# Mutations in a minibinder against an RNA-binding S4 domain-containing protein

The target is an RNA-binding S4 domain-containing protein from Actinomycetes.

Target sequence, possibly one domain of the protein: MTAPAEADSAPVRIDVWVWAVRLVKTRTLAGEACKAGHVKLNGQAVKPSQTVVPGDRVRVWVEHREHDVEVVRTIRKRVGAAVAATCYIDHSPPPPPKEILLSMPRRDRGTGRPTKKERREIDRLQGRR

Starting minibinder sequence: QLSALLREIAERARRDVPIALEKAAKGEITDAVRNRASDASWDLPYLEMMLKMAMEAGVELSEEDRELFEEVKRFEKEIYERVFANQ

Predicted complex (target, then binder):
Amino acid sequence: MTAPAEADSAPVRIDVWVWAVRLVKTRTLAGEACKAGHVKLNGQAVKPSQTVVPGDRVRVWVEHREHDVEVVRTIRKRVGAAVAATCYIDHSPPPPPKEILLSMPRRDRGTGRPTKKERREIDRLQGRR
Amino acid sequence: QLSALLREIAERARRDVPIALEKAAKGEITDAVRNRASDASWDLPYLEMMLKMAMEAGVELSEEDRELFEEVKRFEKEIYERVFANQ
Repeated sequence: MTAPAEADSAPVRIDVWVWAVRLVKTRTLAGEACKAGHVKLNGQAVKPSQTVVPGDRVRVWVEHREHDVEVVRTIRKRVGAAVAATCYIDHSPPPPPKEILLSMPRRDRGTGRPTKKERREIDRLQGRR
Repeated sequence: QLSALLREIAERARRDVPIALEKAAKGEITDAVRNRASDASWDLPYLEMMLKMAMEAGVELSEEDRELFEEVKRFEKEIYERVFANQ
């Protein structure tokens, strides 16, 4: 374990910290994730002003990725990727295996192919609208 | 199973979101209400990831699946507007 862990133990705002350790690209996105209920601290939805300390557990959804980390160092300045990795223990889940998709229920046999309307709706669901 | 997951998530939202919205309308936005709302909204990014994977694999969504997904999106929008946007 690195020596900075004890020096970097003061409480830091969770929206600052997730940005500082590079889990979220910008301070604005970090604040928005907190306000949207997409950040949890020790299993609880956070207020933007809440702080983290070493040992806390943080979950974040951003850009279709779930991060699940245990805080080691509480830094407030954004650092490079190698240093950021030392600031937390990564428990993030892997993406679901493709085998889940292979067992999906089928439509009725007579329905056939998606229409252009259905295809446009799928595109909309992916957030392009 | 995406369809089974969609049904489970929609059932949780139908149970939990109206309770959170009712309490929010009464000005009772406690930590418990925020936690219930957060749990209900947590599933949408996961469903969007799963939908992307299904589209890439060529899997066709049933009409029921599309309707369930839209229902979950409506609940998430209401939760954001009435619970989280006021924080």

All structures and binding effects described here are computed rather than measured.

## Phe84Val

The Phe84Val variant is predicted to destabilize binding relative to the starting design. In binder helix 3, Phe84 rests against target Lys35, Ala36 and Gly37. With valine, the binder cannot be placed reliably, possibly because the short, branched side chain covers too little of this patch. The starting sequence remains the working design.

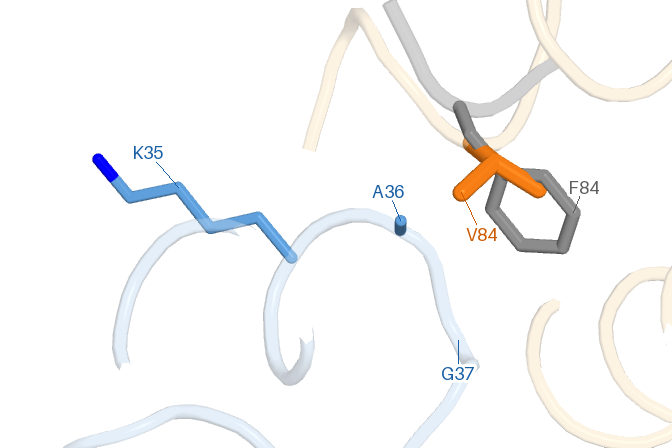
Phe84Val beside target Lys35, Ala36 and Gly37, with the old side chain in gray, the new one in orange and target residues in blue. Dashes in these pictures mark polar contacts in a single prediction; the text counts only contacts that most of the models share.

## Tyr80Ser

The Tyr80Ser variant is predicted to perform better than the working design. Tyr80, in helix 3, leans on target Ala36, whereas serine hydrogen-bonds to the backbone of target Lys35. A small hydroxyl side chain appears to suit this exposed backbone, even though binder Ser38 and Trp42 give up some packing. The mutation is carried forward.

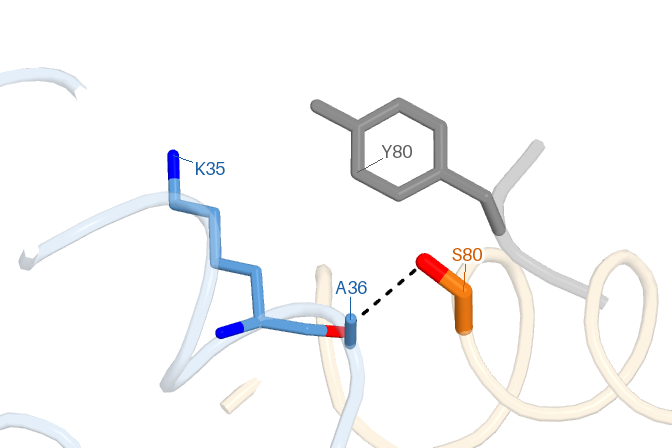
Tyr80Ser with target Lys35 and Ala36.

## Arg34Lys, Trp42Lys and Glu76Gln

Calculations indicate that Arg34Lys, Trp42Lys and Glu76Gln together strongly disfavor complex formation. Binder Arg34 and Glu76 only graze the target, but Trp42, in helix 2, lies against target His38, Val39, Lys40, Arg59 and Trp61. The variant has no dependable binding mode. Replacing a broad ring with a positive charge among basic residues is a plausible cause, although the mutations are not separated. None is kept.

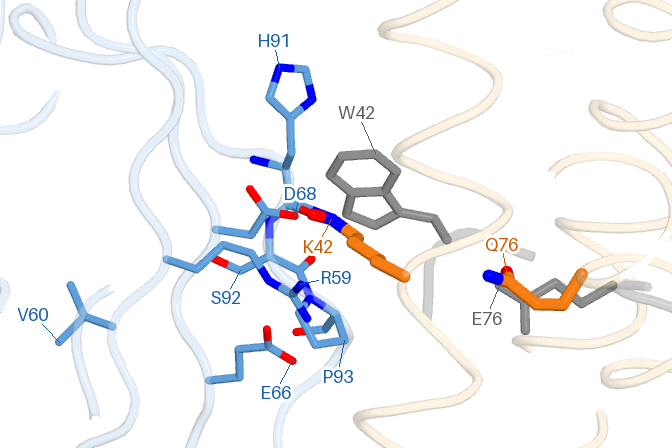
Trp42Lys and Glu76Gln with target residues including Arg59, Val60, Glu66 and Asp68.

## Asp31Glu

The computed verdict on Asp31Glu is essentially unchanged binding. In this model Asp31, in helix 2, has no persistent partner, and the longer glutamate only brushes target Gln44. The extra reach seems to add little, and aspartate stays.

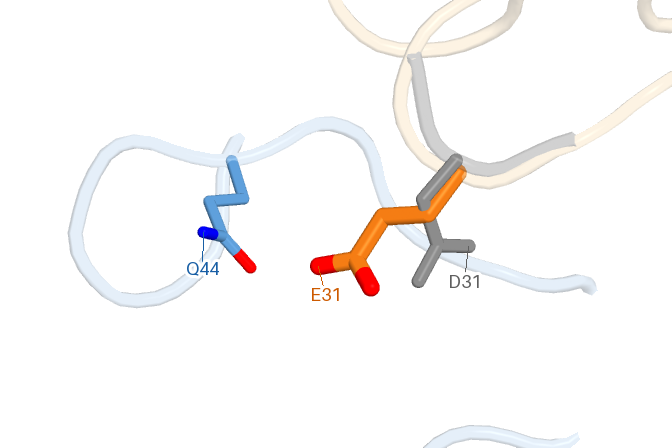
Asp31Glu near target Gln44, with the old binder superimposed on the new pose.

## Arg34Glu

With Arg34Glu, the binder's predicted hold on the target loosens. Arg34, in helix 2, skims target Ala45 and Lys47. Glutamate forms a salt bridge with that lysine, and the binder shifts. The new charge pair does not explain the decline, though the shift may cost more than the pair returns. Arginine is retained.

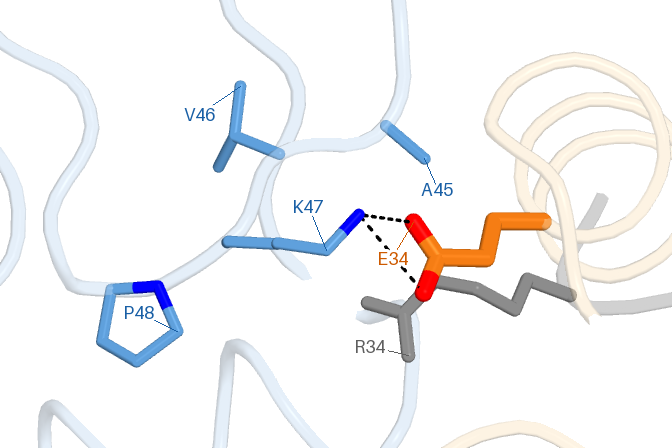
Arg34Glu with target Ala45, Val46, Lys47 and Pro48.

## Pro45Ala

Pro45Ala makes predicted binding much stronger. Pro45 sits within helix 2, against target His38 and Trp61, and alanine keeps only the Trp61 contact. The binder repositions: its Ser41 gains hydrogen bonds to the backbone of target Ala36 and Gly37, and its Ser38 regains contact with target Ala45. Binder Trp42 meanwhile loses target Val39 and a backbone hydrogen bond to target Trp61.

Proline lacks the amide hydrogen that a regular helix needs, so alanine may let this central helix settle into a better fit. The mutation joins the working design.

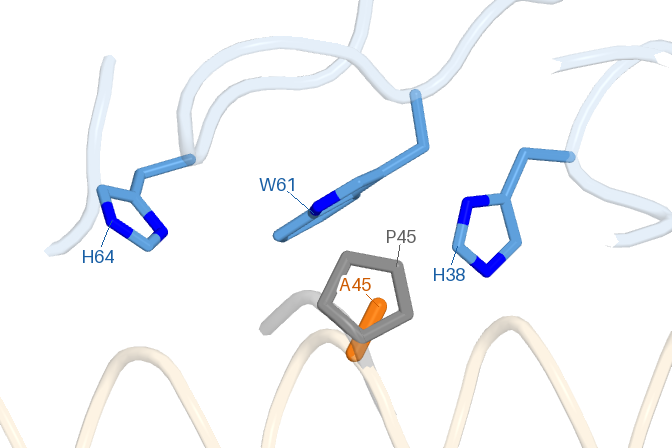
Pro45Ala with target His38, Trp61 and His64.

## Trp42Phe

The Trp42Phe variant is computed to be destabilizing for binding. Both rings contact target His38, Lys40, Arg59, Val60, Trp61 and Glu66, but phenylalanine has no ring NH to bond with the backbone of target Gly37. Hydrogen bonds from binder Arg34 to target Val46 and from binder Ser41 to target Gly37 also disappear. These polar losses may together account for the decline, and tryptophan stays.

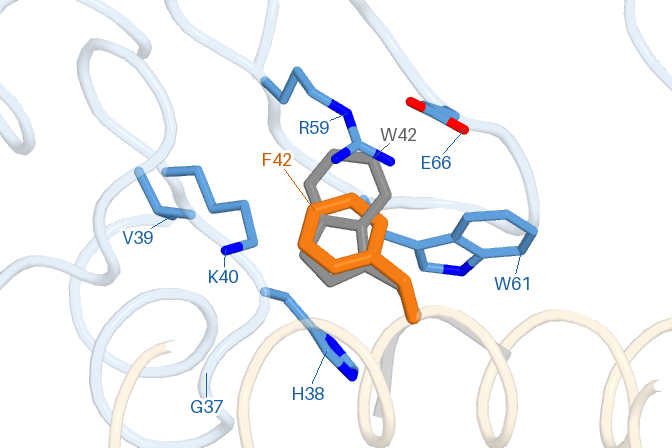
Trp42Phe with target Gly37, His38, Val39, Lys40, Arg59, Trp61 and Glu66.

## Tyr46Phe

In the predictions, the Tyr46Phe variant performs on par with the working design. Tyr46, in helix 2, touches target Trp61 and Pro96, while phenylalanine touches only Trp61. The binder shifts and sheds some packing on target Met104 and Arg107. The hydroxyl appears dispensable, but the mutation is not adopted.

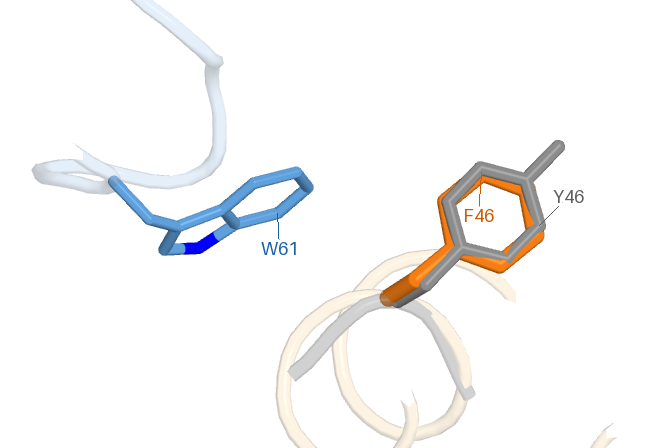
Tyr46Phe beside target Trp61, with the old binder overlaid on the new pose.

## Ser3Pro, Ser41Ala and Lys52Leu

Calculations indicate that Ser3Pro, Ser41Ala and Lys52Leu jointly favor complex formation. In the binder's N-terminal loop, Ser3 scarcely reaches target Ser103, whereas proline settles against the nonpolar target residues Ile100 and Met104. In helix 2, Ala41 gives up the serine's hydrogen bonds to target Ala36 and Gly37 but keeps its own backbone bond to target His38. Further along, Leu52 rests on target Gln126, where the lysine only grazes target His64.

Binder Ala54 also moves from target Met104 to Leu101, and binder Met55 gains contact with target Leu125 and a backbone hydrogen bond to target Arg107. Added nonpolar packing may outweigh the lost bonds, but no single mutation can be credited. All three are carried forward.

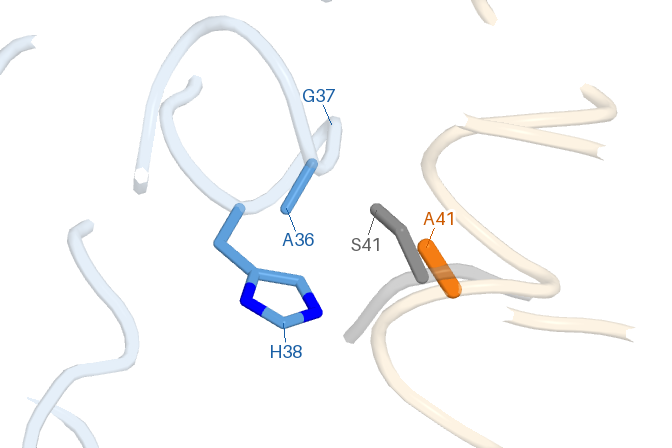
Ser41Ala with target Ala36, Gly37 and His38.

## Leu52Gly

For Leu52Gly, the modelled verdict is about the same binding. Glycine leaves only a trace of the leucine's contact with target Gln126. This suggests that the leucine side chain contributes little, although removing the original lysine could still have mattered. The working design keeps Leu52.

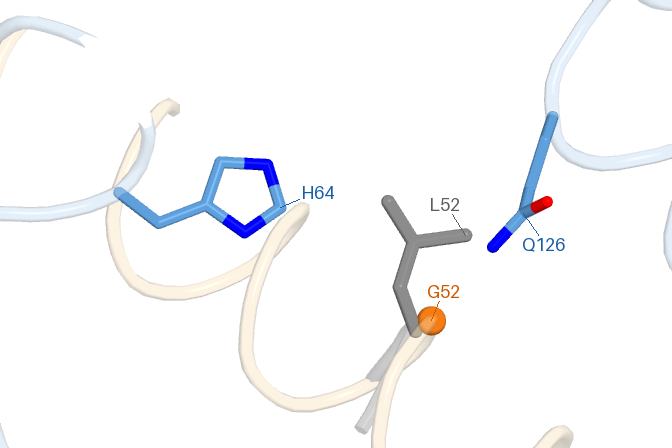
Leu52Gly with target His64 and Gln126.

## Ser38Asp

With Ser38Asp, the computed hold on the target loosens sharply. Ser38, in helix 2, hydrogen-bonds to the backbone of target Gly37 and touches target Ala45. Aspartate keeps the latter contact and forms a salt bridge with target Lys40, but loses the hydrogen bond. More distant links to target Arg106 and Glu121 also break.

A carboxylate cannot donate a hydrogen bond to a backbone carbonyl and is costly to shield from water, which may outweigh the new charge pair. Serine stays.

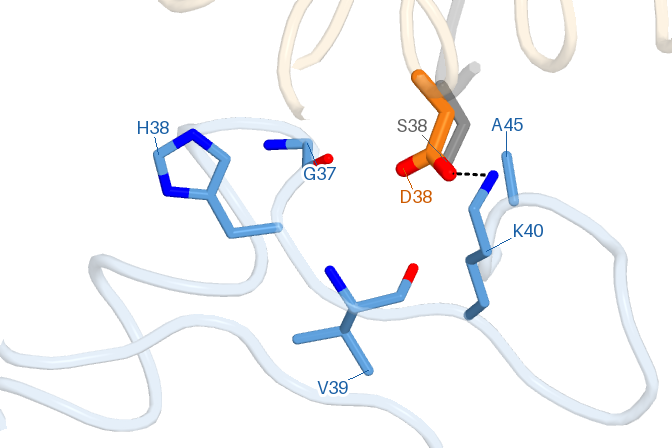
Ser38Asp with target Gly37, His38, Val39, Lys40 and Ala45.

## Ala57Met

Ala57Met makes no clear difference to predicted binding. At the end of helix 2, the Ala57 backbone hydrogen-bonds to target Arg106. Methionine instead lies along target Lys98, Leu101 and Leu102, while binder Asn35 loses its hydrogen bond to target Gln44. The gains and losses may cancel, and alanine is retained.

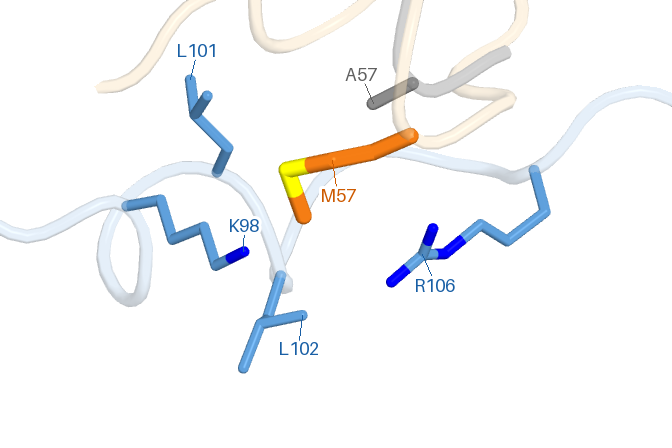
Ala57Met with target Lys98, Leu101, Leu102 and Arg106.

## Val59Ile

The Val59Ile variant is predicted to be neutral for binding. In the loop after helix 2, Val59 contacts target Met104, and the larger isoleucine also reaches target Leu101 and Arg106. However, binder Met55 and Phe69 lose target Leu125, and binder Arg66 switches its salt bridge from target Glu121 to Glu118. Packing seems merely redistributed, and valine stays.

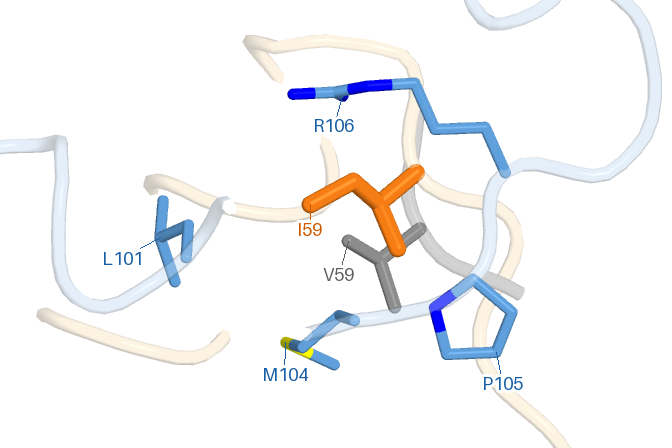
Val59Ile with target Leu101, Met104, Pro105 and Arg106.

## Pro3Glu

The Pro3Glu variant is expected to perform about as well as the working design. Glutamate finds no lasting replacement for the proline's contacts with target Ile100 and Met104. Binder Met50 also loses target Pro96 and Ile100, and binder Asn35 its hydrogen bond to target Gln44. The contacts do not explain why these losses are tolerated. Proline is kept.

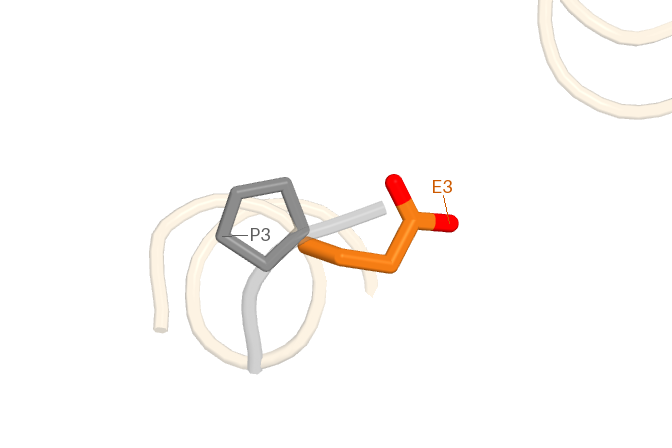
Pro3Glu, with the old binder superimposed on the new pose and no target residue near enough to draw.

## Asn35Val, Ala41Met and Leu61Val

By calculation, Asn35Val, Ala41Met and Leu61Val together greatly disfavor complex formation. Asn35, in helix 2, hydrogen-bonds to target Gln44 and the backbone of target Ala45, whereas valine merely rests against Gln44. Binder Met41 keeps the backbone bond to target His38 and adds bulk against target Ala36. Loop position 61 trades a faint contact with target Met104 for one with Arg107. Binder Ser38, Trp42 and Ala54 each lose some packing.

Lost hydrogen bonding at position 35 and crowding at position 41 are both plausible causes, but neither is isolated. The set is discarded.

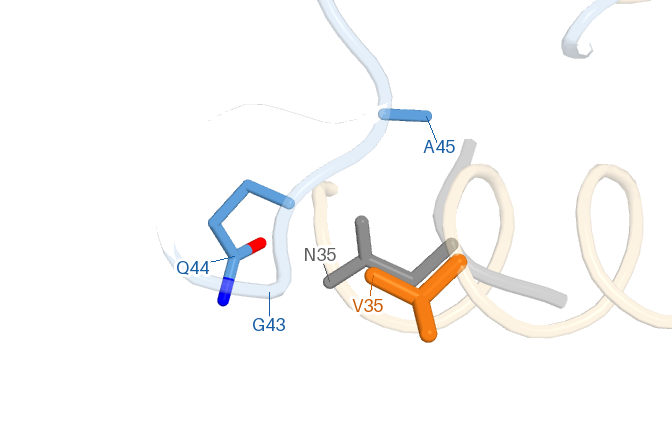
Asn35Val with target Gly43, Gln44 and Ala45.

## Trp42Phe in the Pro3, Ala41 and Leu52 background

In this background, the predicted verdict on Trp42Phe is roughly unchanged binding. Phenylalanine again preserves the ring packing and loses the hydrogen bond to target Gly37, while contacts rearrange around binder Leu52, Ala54, Met55 and Arg66. The tryptophan's bond therefore seems not to be essential. The earlier penalty may partly reflect disruption of binder Ser41, which is now alanine. Tryptophan remains in the working design.

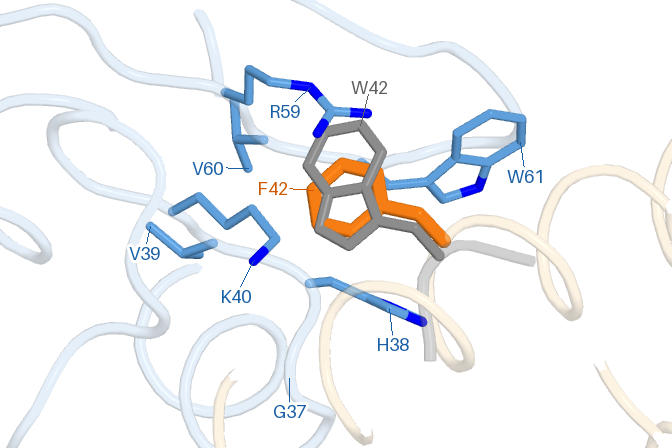
Trp42Phe with target Gly37, His38, Val39, Lys40, Arg59, Val60 and Trp61.

## Asp31Asn

With Asp31Asn, the modelled hold on the target stays about the same. In the current working design, Asp31 forms a salt bridge with target Lys47, and asparagine substitutes a hydrogen bond. Elsewhere, binder Glu56 replaces binder Leu52 against target Gln126. A neutral polar group appears sufficient at position 31, but the mutation is not carried forward.

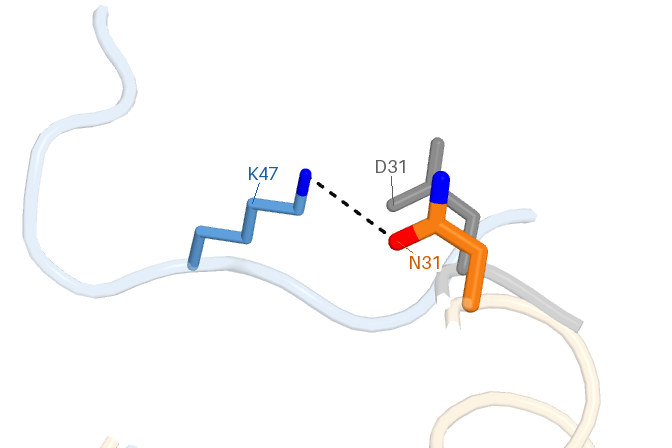
Asp31Asn with target Lys47.

## Lys73Asn

Lys73Asn leaves computed binding much as it is. Lys73, in helix 3, only skims target Leu125 and Gln126, and the shorter asparagine makes no regular contact. Binder Leu52 and Met53 take over from binder Met55 on target Ile122 and Leu125, respectively, so that patch stays covered. Position 73 appears peripheral, and lysine is retained.

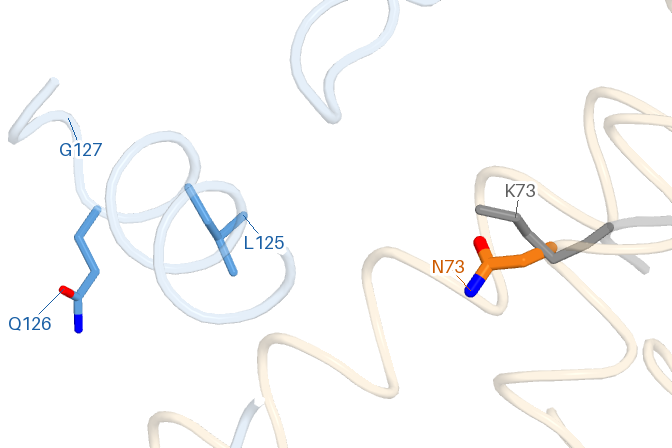
Lys73Asn with target Leu125, Gln126 and Gly127.

## Gln1Gly, Glu56Ala and Glu60Gln

The variant combining Gln1Gly, Glu56Ala and Glu60Gln is predicted to be neutral for binding. Binder Gln1 and Glu56 have only marginal contacts, which dwindle further. Loop residue Glu60 shares a backbone hydrogen bond with target Pro105 and lies against target Arg107, and glutamine maintains neither interaction. Binder Leu52 and Met55 also lose contacts. This edge of the interface may be adaptable, though no compensating gain is evident. None of the mutations is kept.

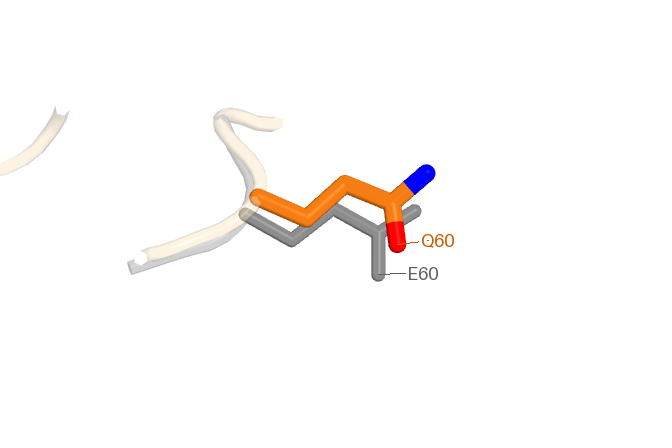
Glu60Gln, with the old binder overlaid on the new pose and no target residue close enough to show.

## Final design: Ser3Pro, Ser41Ala, Pro45Ala, Lys52Leu and Tyr80Ser

The best design overall carries these five mutations. It is predicted to bind far better than the starting design, and its interface is modelled with confidence.

Final sequence: QLPALLREIAERARRDVPIALEKAAKGEITDAVRNRASDAAWDLAYLEMMLLMAMEAGVELSEEDRELFEEVKRFEKEISERVFANQ

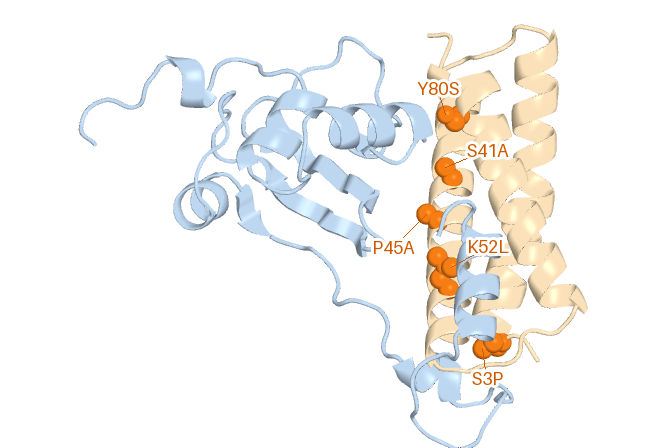
The final complex, with the target in pale blue, the binder in pale orange and side chains that differ from the start as orange spheres.

## What the target wants from a binder

The predictions favor an interface built on binder helix 2, with a large aromatic side chain at position 42 against target His38, Lys40 and the Arg59 to Trp61 strand. Tryptophan is the safer choice, since phenylalanine matches it in only one background. Alanine is strongly preferred to proline at binder position 45, and either tyrosine or phenylalanine serves at 46.

Along the target backbone around Lys35 to Gly37, the models favor small hydrogen-bond donors, namely serine at binder positions 38 and 80, with phenylalanine at 84 covering the same stretch. Asparagine at 35 and a small residue at 41 are prudent, although the evidence comes from combined mutations.

Binder Pro3, Met49, Met50, Met53 and Val59 cover the target segment from Pro96 to Met104, while binder Met55 and Phe69 meet target Leu125. The single substitutions tested at binder positions 3, 31, 52, 57, 59 and 73 have little predicted effect.

The predictions argue against proline in the middle of helix 2, valine at 84, acidic residues at 34 or 38 and, less certainly, lysine at 42. Although the target offers lysines at this site, a new salt bridge to one of them does not by itself improve predicted binding.